# Designing a minibinder for a DUF7448 domain-containing protein

The target is a DUF7448 domain-containing protein.

Target sequence: MEINKQDFEKVKDLLLYKKVIEWKEDYIILEDGTKVEVYCSDHDCCAWADGTFKNVELDAAITNVEYKVVKDNEWNEGRDTRESEAVLTLLHNQNVIAQNMVEADGGNGGYYYSVASLRIGNFELPILNA

Starting binder sequence: DEERERYRRMLRDVEDSLEFLEAEMKKVKKASRKGRMDKKEAKRLLKKYTKRGRFLEKQKKKFEDFLA

The predicted pose of the binder on its target:
């Protein structure tokens, strides 16, 4: 799922030049108190979406944001479903200071759907689907 | 009727997903015990699968209640 340019600029506006001061697997907190998370915002039946933070460095300011879709509704024969995967990357200059591993699946047999959404404070944006 | 049949299909799919998930968790535990998987990675996967299992159980309950 591609993020349109206007929405991605809004994401940057909300994140850039702020320090990450706290993190857990399911969220980070910025120096202004803003919570950033990726979660399943919509689904049907047994389909699931999620986002997990890793490689988080505290007290470094975010100077760039990148988003890359790695899998787009690829069939997984072993799990009998469609899978989507993406990585949201927060950078301080050229150094990764946080990553969110985003995923969504189509449920049993690939007949259903799920949506992972990025939430930054009160702003919410769908970023991956299956 | 159509709506009840849709819920019956969803319940079957959730039950199948739970069965698959439980089998995958057993494989990860076995692989970790036999040293075929990094223990930190196994712990991460099992935590993820446990979270997924709680979700599926919630969905199962929802569909069962509708069909009761």
């Amino acid at each position: 799922m591609e993020i349109n340019k206007q929405d991605f600029e809004k994401v940057k506006d909300l994140l850039l030049y702020k320090k990450v001061i706290e993190w857990k697997e399911d969220y980070i907190i910025l120096e202004d108190g803003t919570k950033v998370e990726v979660y399943c915002s919509d689904h049907d039946c047994c389909a699931w979406a999620d986002g997990t933070f890793k490689n988080v460095e505290l007290d470094a300011a975010i100077t760039n944001v990148e988003y890359k879709v790695v899998k787009d509704n690829e069939w997984n024969e072993g799990r009998d479903t469609r899978e989507s995967e993406a990585v949201l990357t927060l950078l301080h200059n050229q150094n990764v200071i946080a990553q969110n591993m985003v995923e969504a699946d189509g449920g049993n047999g690939g007949y259903y759907y799920s949506v992972a959404s990025l939430r930054i404070g009160n702003f919410e944006l769908p970023i991956l689907n299956a | 009727d159509e709506e009840r049949e849709r819920y019956r299909r969803m319940l079957r799919d959730v039950e199948d997903s739970l069965e698959f998930l439980e089998a995958e968790m057993k494989k990860v535990k076995k692989a970790s015990r036999k040293g075929r998987m990094d223990k930190k990675e196994a712990k991460r996967l099992l935590k993820k699968y446990t979270k997924r299992g709680r979700f599926l159980e919630k969905q199962k309950k929802k569909f069962e209640d509708f069909l009761a």

All structures and binding outcomes described here are computed predictions, not measurements.

## Round 1: M10R

The binder's M10, on helix 1, lies against the target's C45 and Y112. With arginine in its place, predicted affinity is essentially unchanged, so the starting design remains the current lead.

R10 keeps that packing and forms a salt bridge to target D44, while binder R6 loses its own bridge to D44. The gain and loss probably cancel.

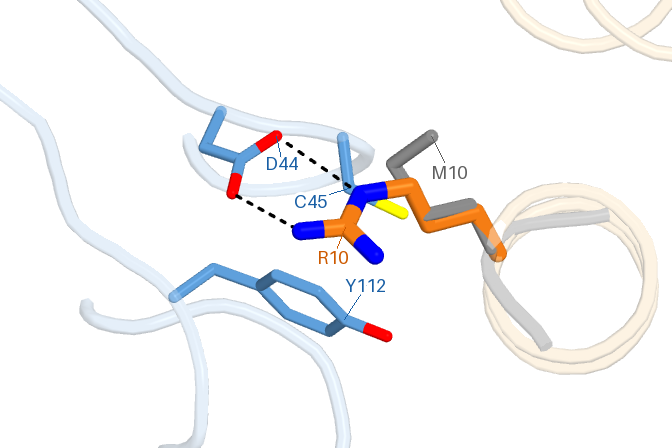
M10R beside target D44, C45 and Y112, with the old side chain gray, the new one orange and target residues blue. These views use one predicted model apiece and draw its polar contacts as dashes; the description keeps to bonds found in a majority of the models.

## Round 2: F55D

On helix 2, binder F55 nestles among target H43, C46, A47 and W48. Swapping it for aspartate sharply decreases predicted affinity.

D55 hydrogen-bonds to H43 but rests only against W48. Binder K51 and Q59 also lose polar contacts, although R44 and K48 gain contacts. A small, charged group is probably a poor substitute for a ring in this largely nonpolar site.

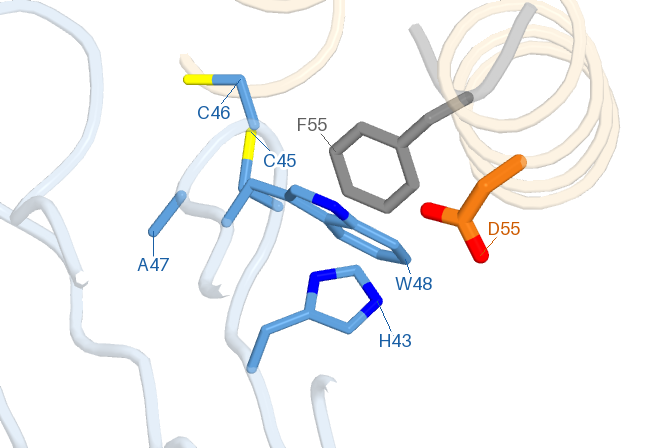
F55D among target H43, C46, A47 and W48.

## Round 3: F55Y

Tyrosine adds a hydroxyl to the same binder ring, beside target H43, C46, A47 and W48. The result is a large decrease in predicted affinity.

Y55 hydrogen-bonds to H43 and the backbone of target C45 and A47, but no longer packs against C46 or A47. Binder K47 also loses its salt bridge to target E25. Accommodating the hydroxyl seems to cost more than the hydrogen bonds repay.

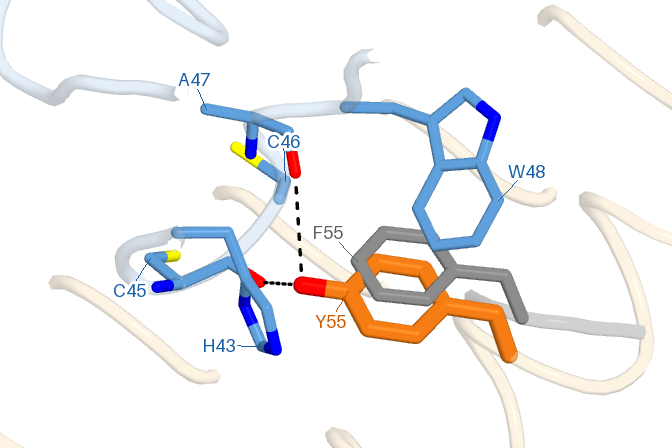
F55Y with target H43, C45, C46, A47 and W48.

## Round 4: D13Y

Binder D13, on helix 1, sits against target N108 and Y112 and hydrogen-bonds to both. Predicted affinity decreases steeply when it becomes tyrosine.

The variant cannot be placed reliably on the target, so its contacts are unknown. A bulky ring may not fit where the short carboxylate accepts hydrogen bonds.

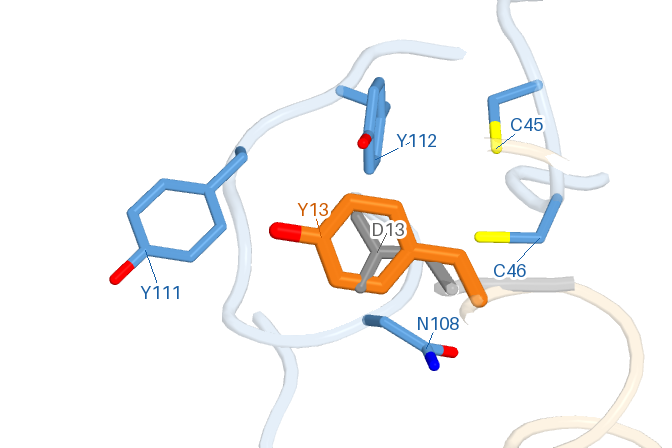
D13Y near target N108, Y111 and Y112.

## Round 5: F55W

This swap puts a larger aromatic group where binder F55 meets target H43, C46, A47 and W48. Predicted affinity decreases greatly.

W55 reaches target C40 and retains H43, A47 and W48, but loses C46. The site probably selects for shape as well as hydrophobicity.

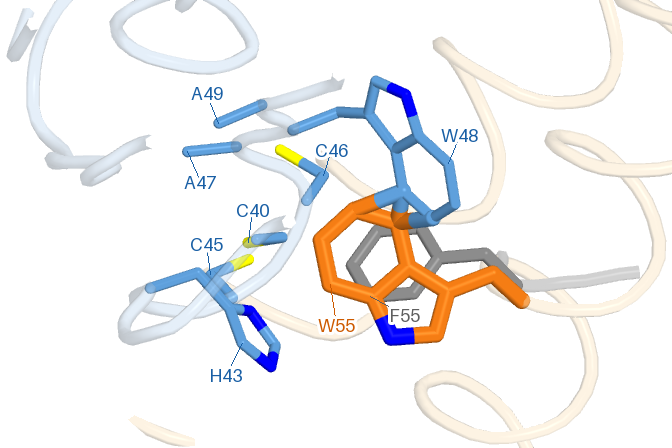
F55W amid target C40, H43, C46, A47 and W48.

## Round 6: M10V/K48N/L56V/Q59T

Four binder side chains are shortened. In the current lead, M10 touches target C45 and Y112. On helix 2, K48 pairs with target E103, L56 leans on target C46, and Q59 hydrogen-bonds to the C45 backbone. Together, the swaps cause a large decrease in predicted affinity.

No dependable binding arrangement emerges. Shorter side chains may fail to reach their partners, but no single swap can be blamed.

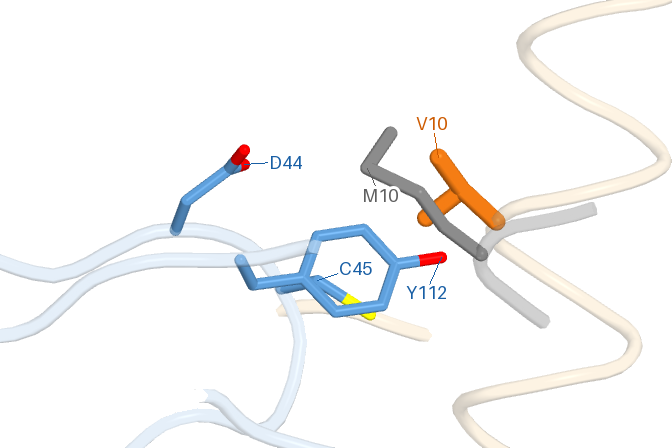
M10V next to target D44, C45 and Y112.

## Round 7: L56M

Binder L56, which contacts target C46, becomes the unbranched, more flexible methionine. Predicted affinity decreases.

M56 still meets C46, and binder R52 gains a salt bridge to target E103, but binder F55 loses touch with target A47. Leucine may help seat the neighbouring ring.

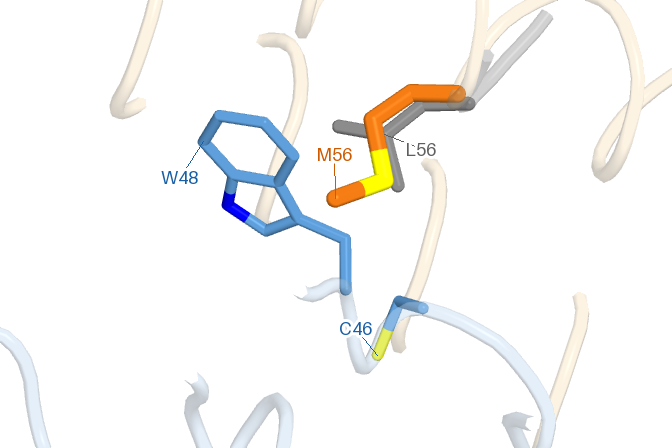
L56M beside target C46 and W48.

## Round 8: R6I/M10F/D13E/V14I

These swaps all lie on helix 1. Binder R6 bridges to target D44, M10 covers target C45 and Y112, D13 bonds to target N108 and Y112, and V14 touches target C45 and C46. The combination sharply decreases predicted affinity.

F10 and E13 keep their predecessors' partners, and E13 adds contacts. However, I6 has no lasting partner and I14 only grazes C46. On helix 2, F55 loses target C46 and A47, and Q59 loses its backbone hydrogen bond. Added bulk may disturb how both helices sit, though the individual effects cannot be separated.

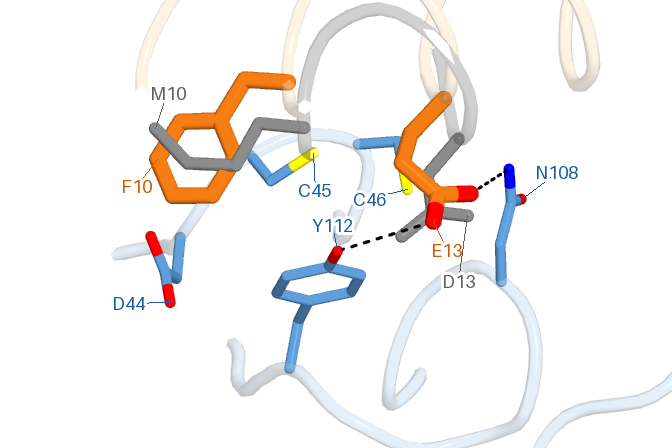
D13E and M10F facing target C45, N108 and Y112.

## Round 9: R9M/V14Q/F20V/F55H

On helix 1, binder R9 brushes target Y112, V14 meets target C45 and C46, and F20 rests on target G78 and R79. Binder F55 occupies its site by target W48. With all four swapped, predicted affinity decreases markedly.

The modelled complex is too uncertain to read. Greater polarity at 14 and 55 and the missing ring at 20 could each weaken packing.

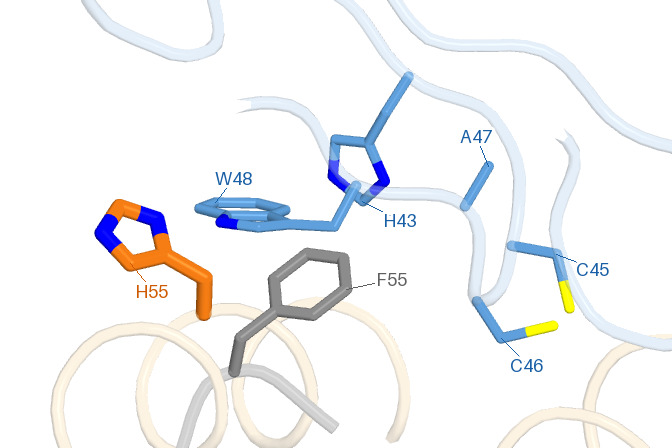
F55H among target H43, C46, A47 and W48.

## Round 10: F20Y/K58E/Q59K/F63A

Binder F20 lies on target G78 and R79. On helix 2, K58 has no consistent partner, while Q59 bonds to the backbone of target C45 and F63 presses against that cysteine. A large decrease in predicted affinity follows these swaps.

The binder's placement is unresolved. Disrupted contacts around C45 are a plausible cause, but this round does not isolate them.

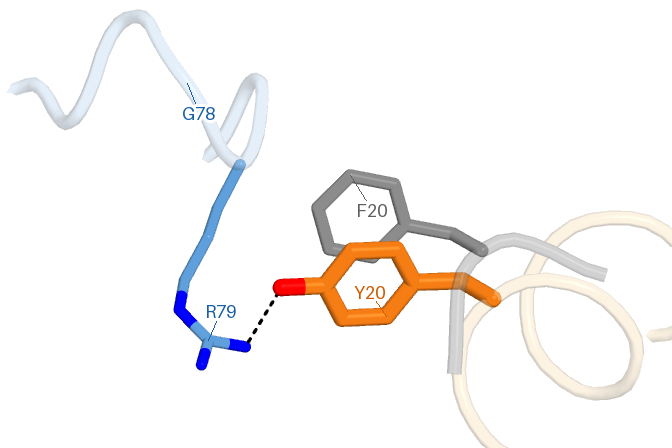
F20Y beside target G78 and R79.

## Round 11: D16V/F20Y/R44M/K47H

On helix 1, binder D16 skims target N108 and F20 contacts target G78 and R79. On helix 2, R44 has no stable contact and K47 pairs with target E25. Predicted affinity increases, and this variant becomes the current lead, carrying all four swaps forward.

V16 now packs against N108, and M44 against the target's strand residues T52 and K54. H47 rests on E25 and hydrogen-bonds to target D26, while Y20 makes only glancing contacts. Binder K51 gains a bridge to D26, K48 packs against target E103, and R52 no longer sits near the like-charged target R79. Broader packing and reduced repulsion may both help, but the credit belongs to the set.

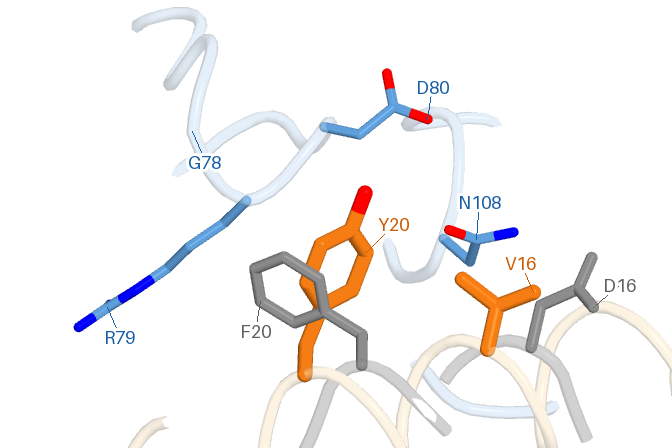
F20Y and D16V with target G78, R79, D80 and N108.

## Round 12: M10R

In the new lead, binder M10 still touches target C45 and Y112. Arginine leaves predicted affinity about level and is not kept.

R10 preserves the packing and bridges to target D44, this time at no cost to binder R6. The added bridge may only offset the cost of stripping water from the charges.

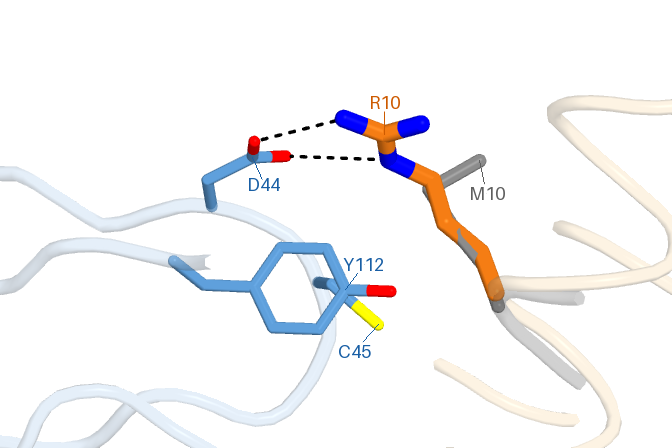
M10R near target D44, C45 and Y112.

## Round 13: K48E/K51E/R52L/Q59R

Salt bridges link binder K48 to target E103, K51 to target D26 and D50, and R52 to target D105. R52 also touches target W48, and Q59 bonds to the backbone of target C45. Swapping all four greatly decreases predicted affinity.

No trustworthy complex results. The likeliest explanation is electrostatic, since the set removes positive charges facing an acidic surface and puts glutamates there.

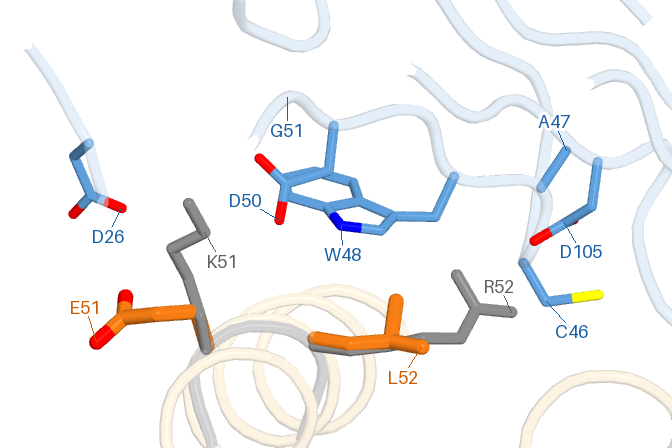
K51E and R52L, overlaid on the current lead's pose, near target D26, W48, D50 and D105.

## Round 14: D13S/R52V/F55E/L56F

Binder D13 bonds to target N108 and Y112, R52 engages target W48 and D105, and F55 and L56 both contact target C46, with F55 also filling the site beside it. Predicted affinity decreases steeply with these swaps.

The new contacts cannot be assigned with confidence. An acid at 55 recalls round 2, although any of the other swaps could contribute.

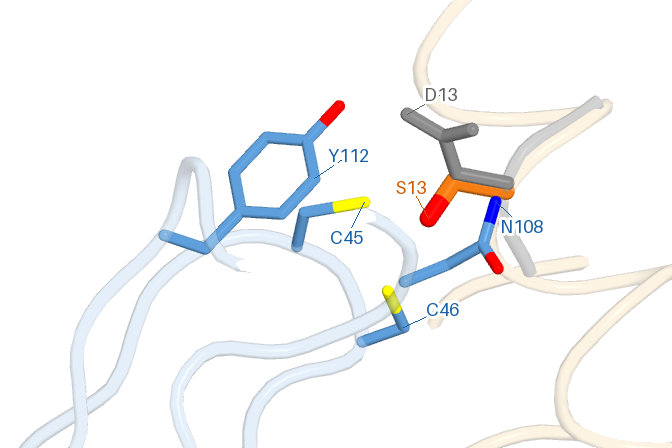
D13S, overlaid on the current lead's pose, beside target N108 and Y112.

## Round 15: F55W

Tryptophan now replaces F55 in the current lead, where the ring contacts target H43, C46, A47 and W48. Again there is a large decrease in predicted affinity.

W55 retains all those partners, so the loss of C46 in round 5 cannot be the general explanation. Binder V14 gains contact with target C45, while binder R52 comes near target R79 again. That repulsion may matter, but the contacts do not clearly explain so large an effect.

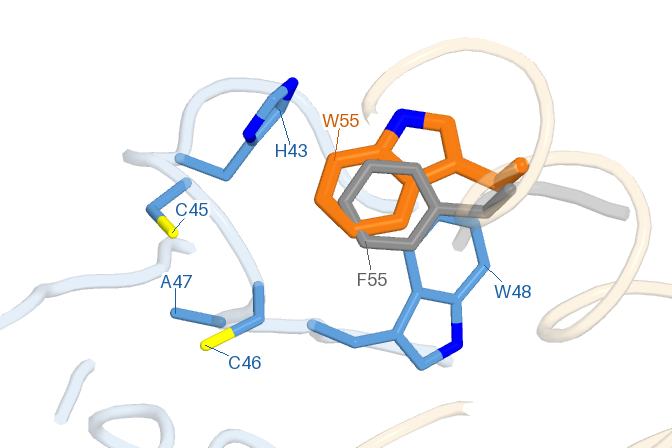
F55W surrounded by target H43, C46, A47 and W48.

## Round 16: R52K

Binder R52 lies along target W48 and forms a salt bridge with target D105. Lysine offers the same charge on a smaller end group. Predicted affinity increases, and the swap joins the current lead.

K52 keeps the same partners. Binder Y20 settles against target D80, and binder K48 shifts its packing from target E103 to T52 while keeping its salt bridge. The slimmer side chain may let the surrounding interface fit more closely.

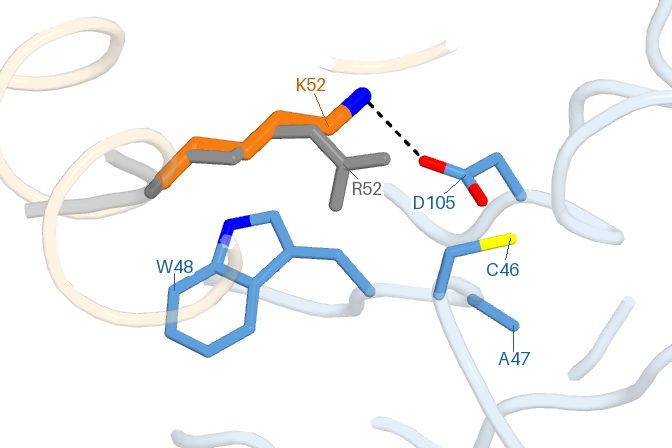
R52K beside target W48 and D105.

## The final design

The best design overall carries D16V/F20Y/R44M/K47H/R52K. Its predicted affinity exceeds that of the start, and its interface is modelled with confidence.

Final binder sequence: DEERERYRRMLRDVEVSLEYLEAEMKKVKKASRKGRMDKKEAKMLLHKYTKKGRFLEKQKKKFEDFLA

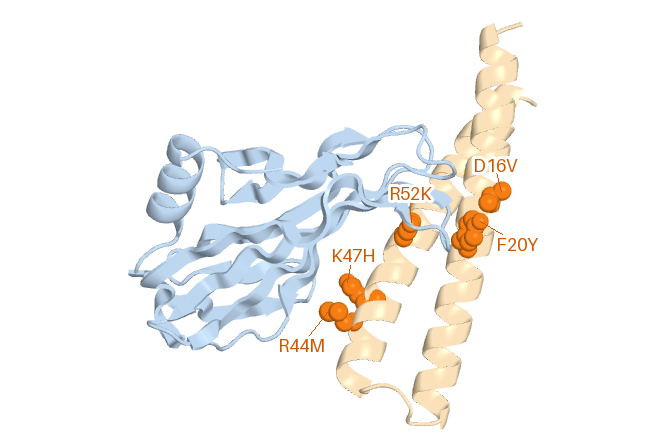
The whole final complex, with the target pale blue, the binder pale orange and side chains that differ from the start as orange spheres.

## What this target wants from a binder

The predictions favor phenylalanine at binder position 55, against target H43, C46, A47 and W48, with leucine beside it at 56. Around that centre, the best design keeps nonpolar M10, V14 and F63 on the target's cysteines and Q59 bonded to the backbone of target C45. Binder D13 supplies hydrogen bonds to target N108 and Y112. Position 10 tolerates arginine without predicted benefit.

They also favor positive side chains at binder positions 48, 51 and 52, facing target E103, D26, D50 and D105, with lysine preferred over arginine at 52. Binder V16, Y20, M44 and H47 help as a group, apparently by broadening the interface.

The predictions argue against aspartate, tyrosine or tryptophan at 55, tyrosine at 13 and methionine at 56. Combined swaps that reverse helix 2's positive charges or strip contacts from the target's cysteine loop also fare poorly. An extra hydrogen bond or salt bridge does not by itself promise higher predicted affinity, especially when the packing around binder F55 suffers.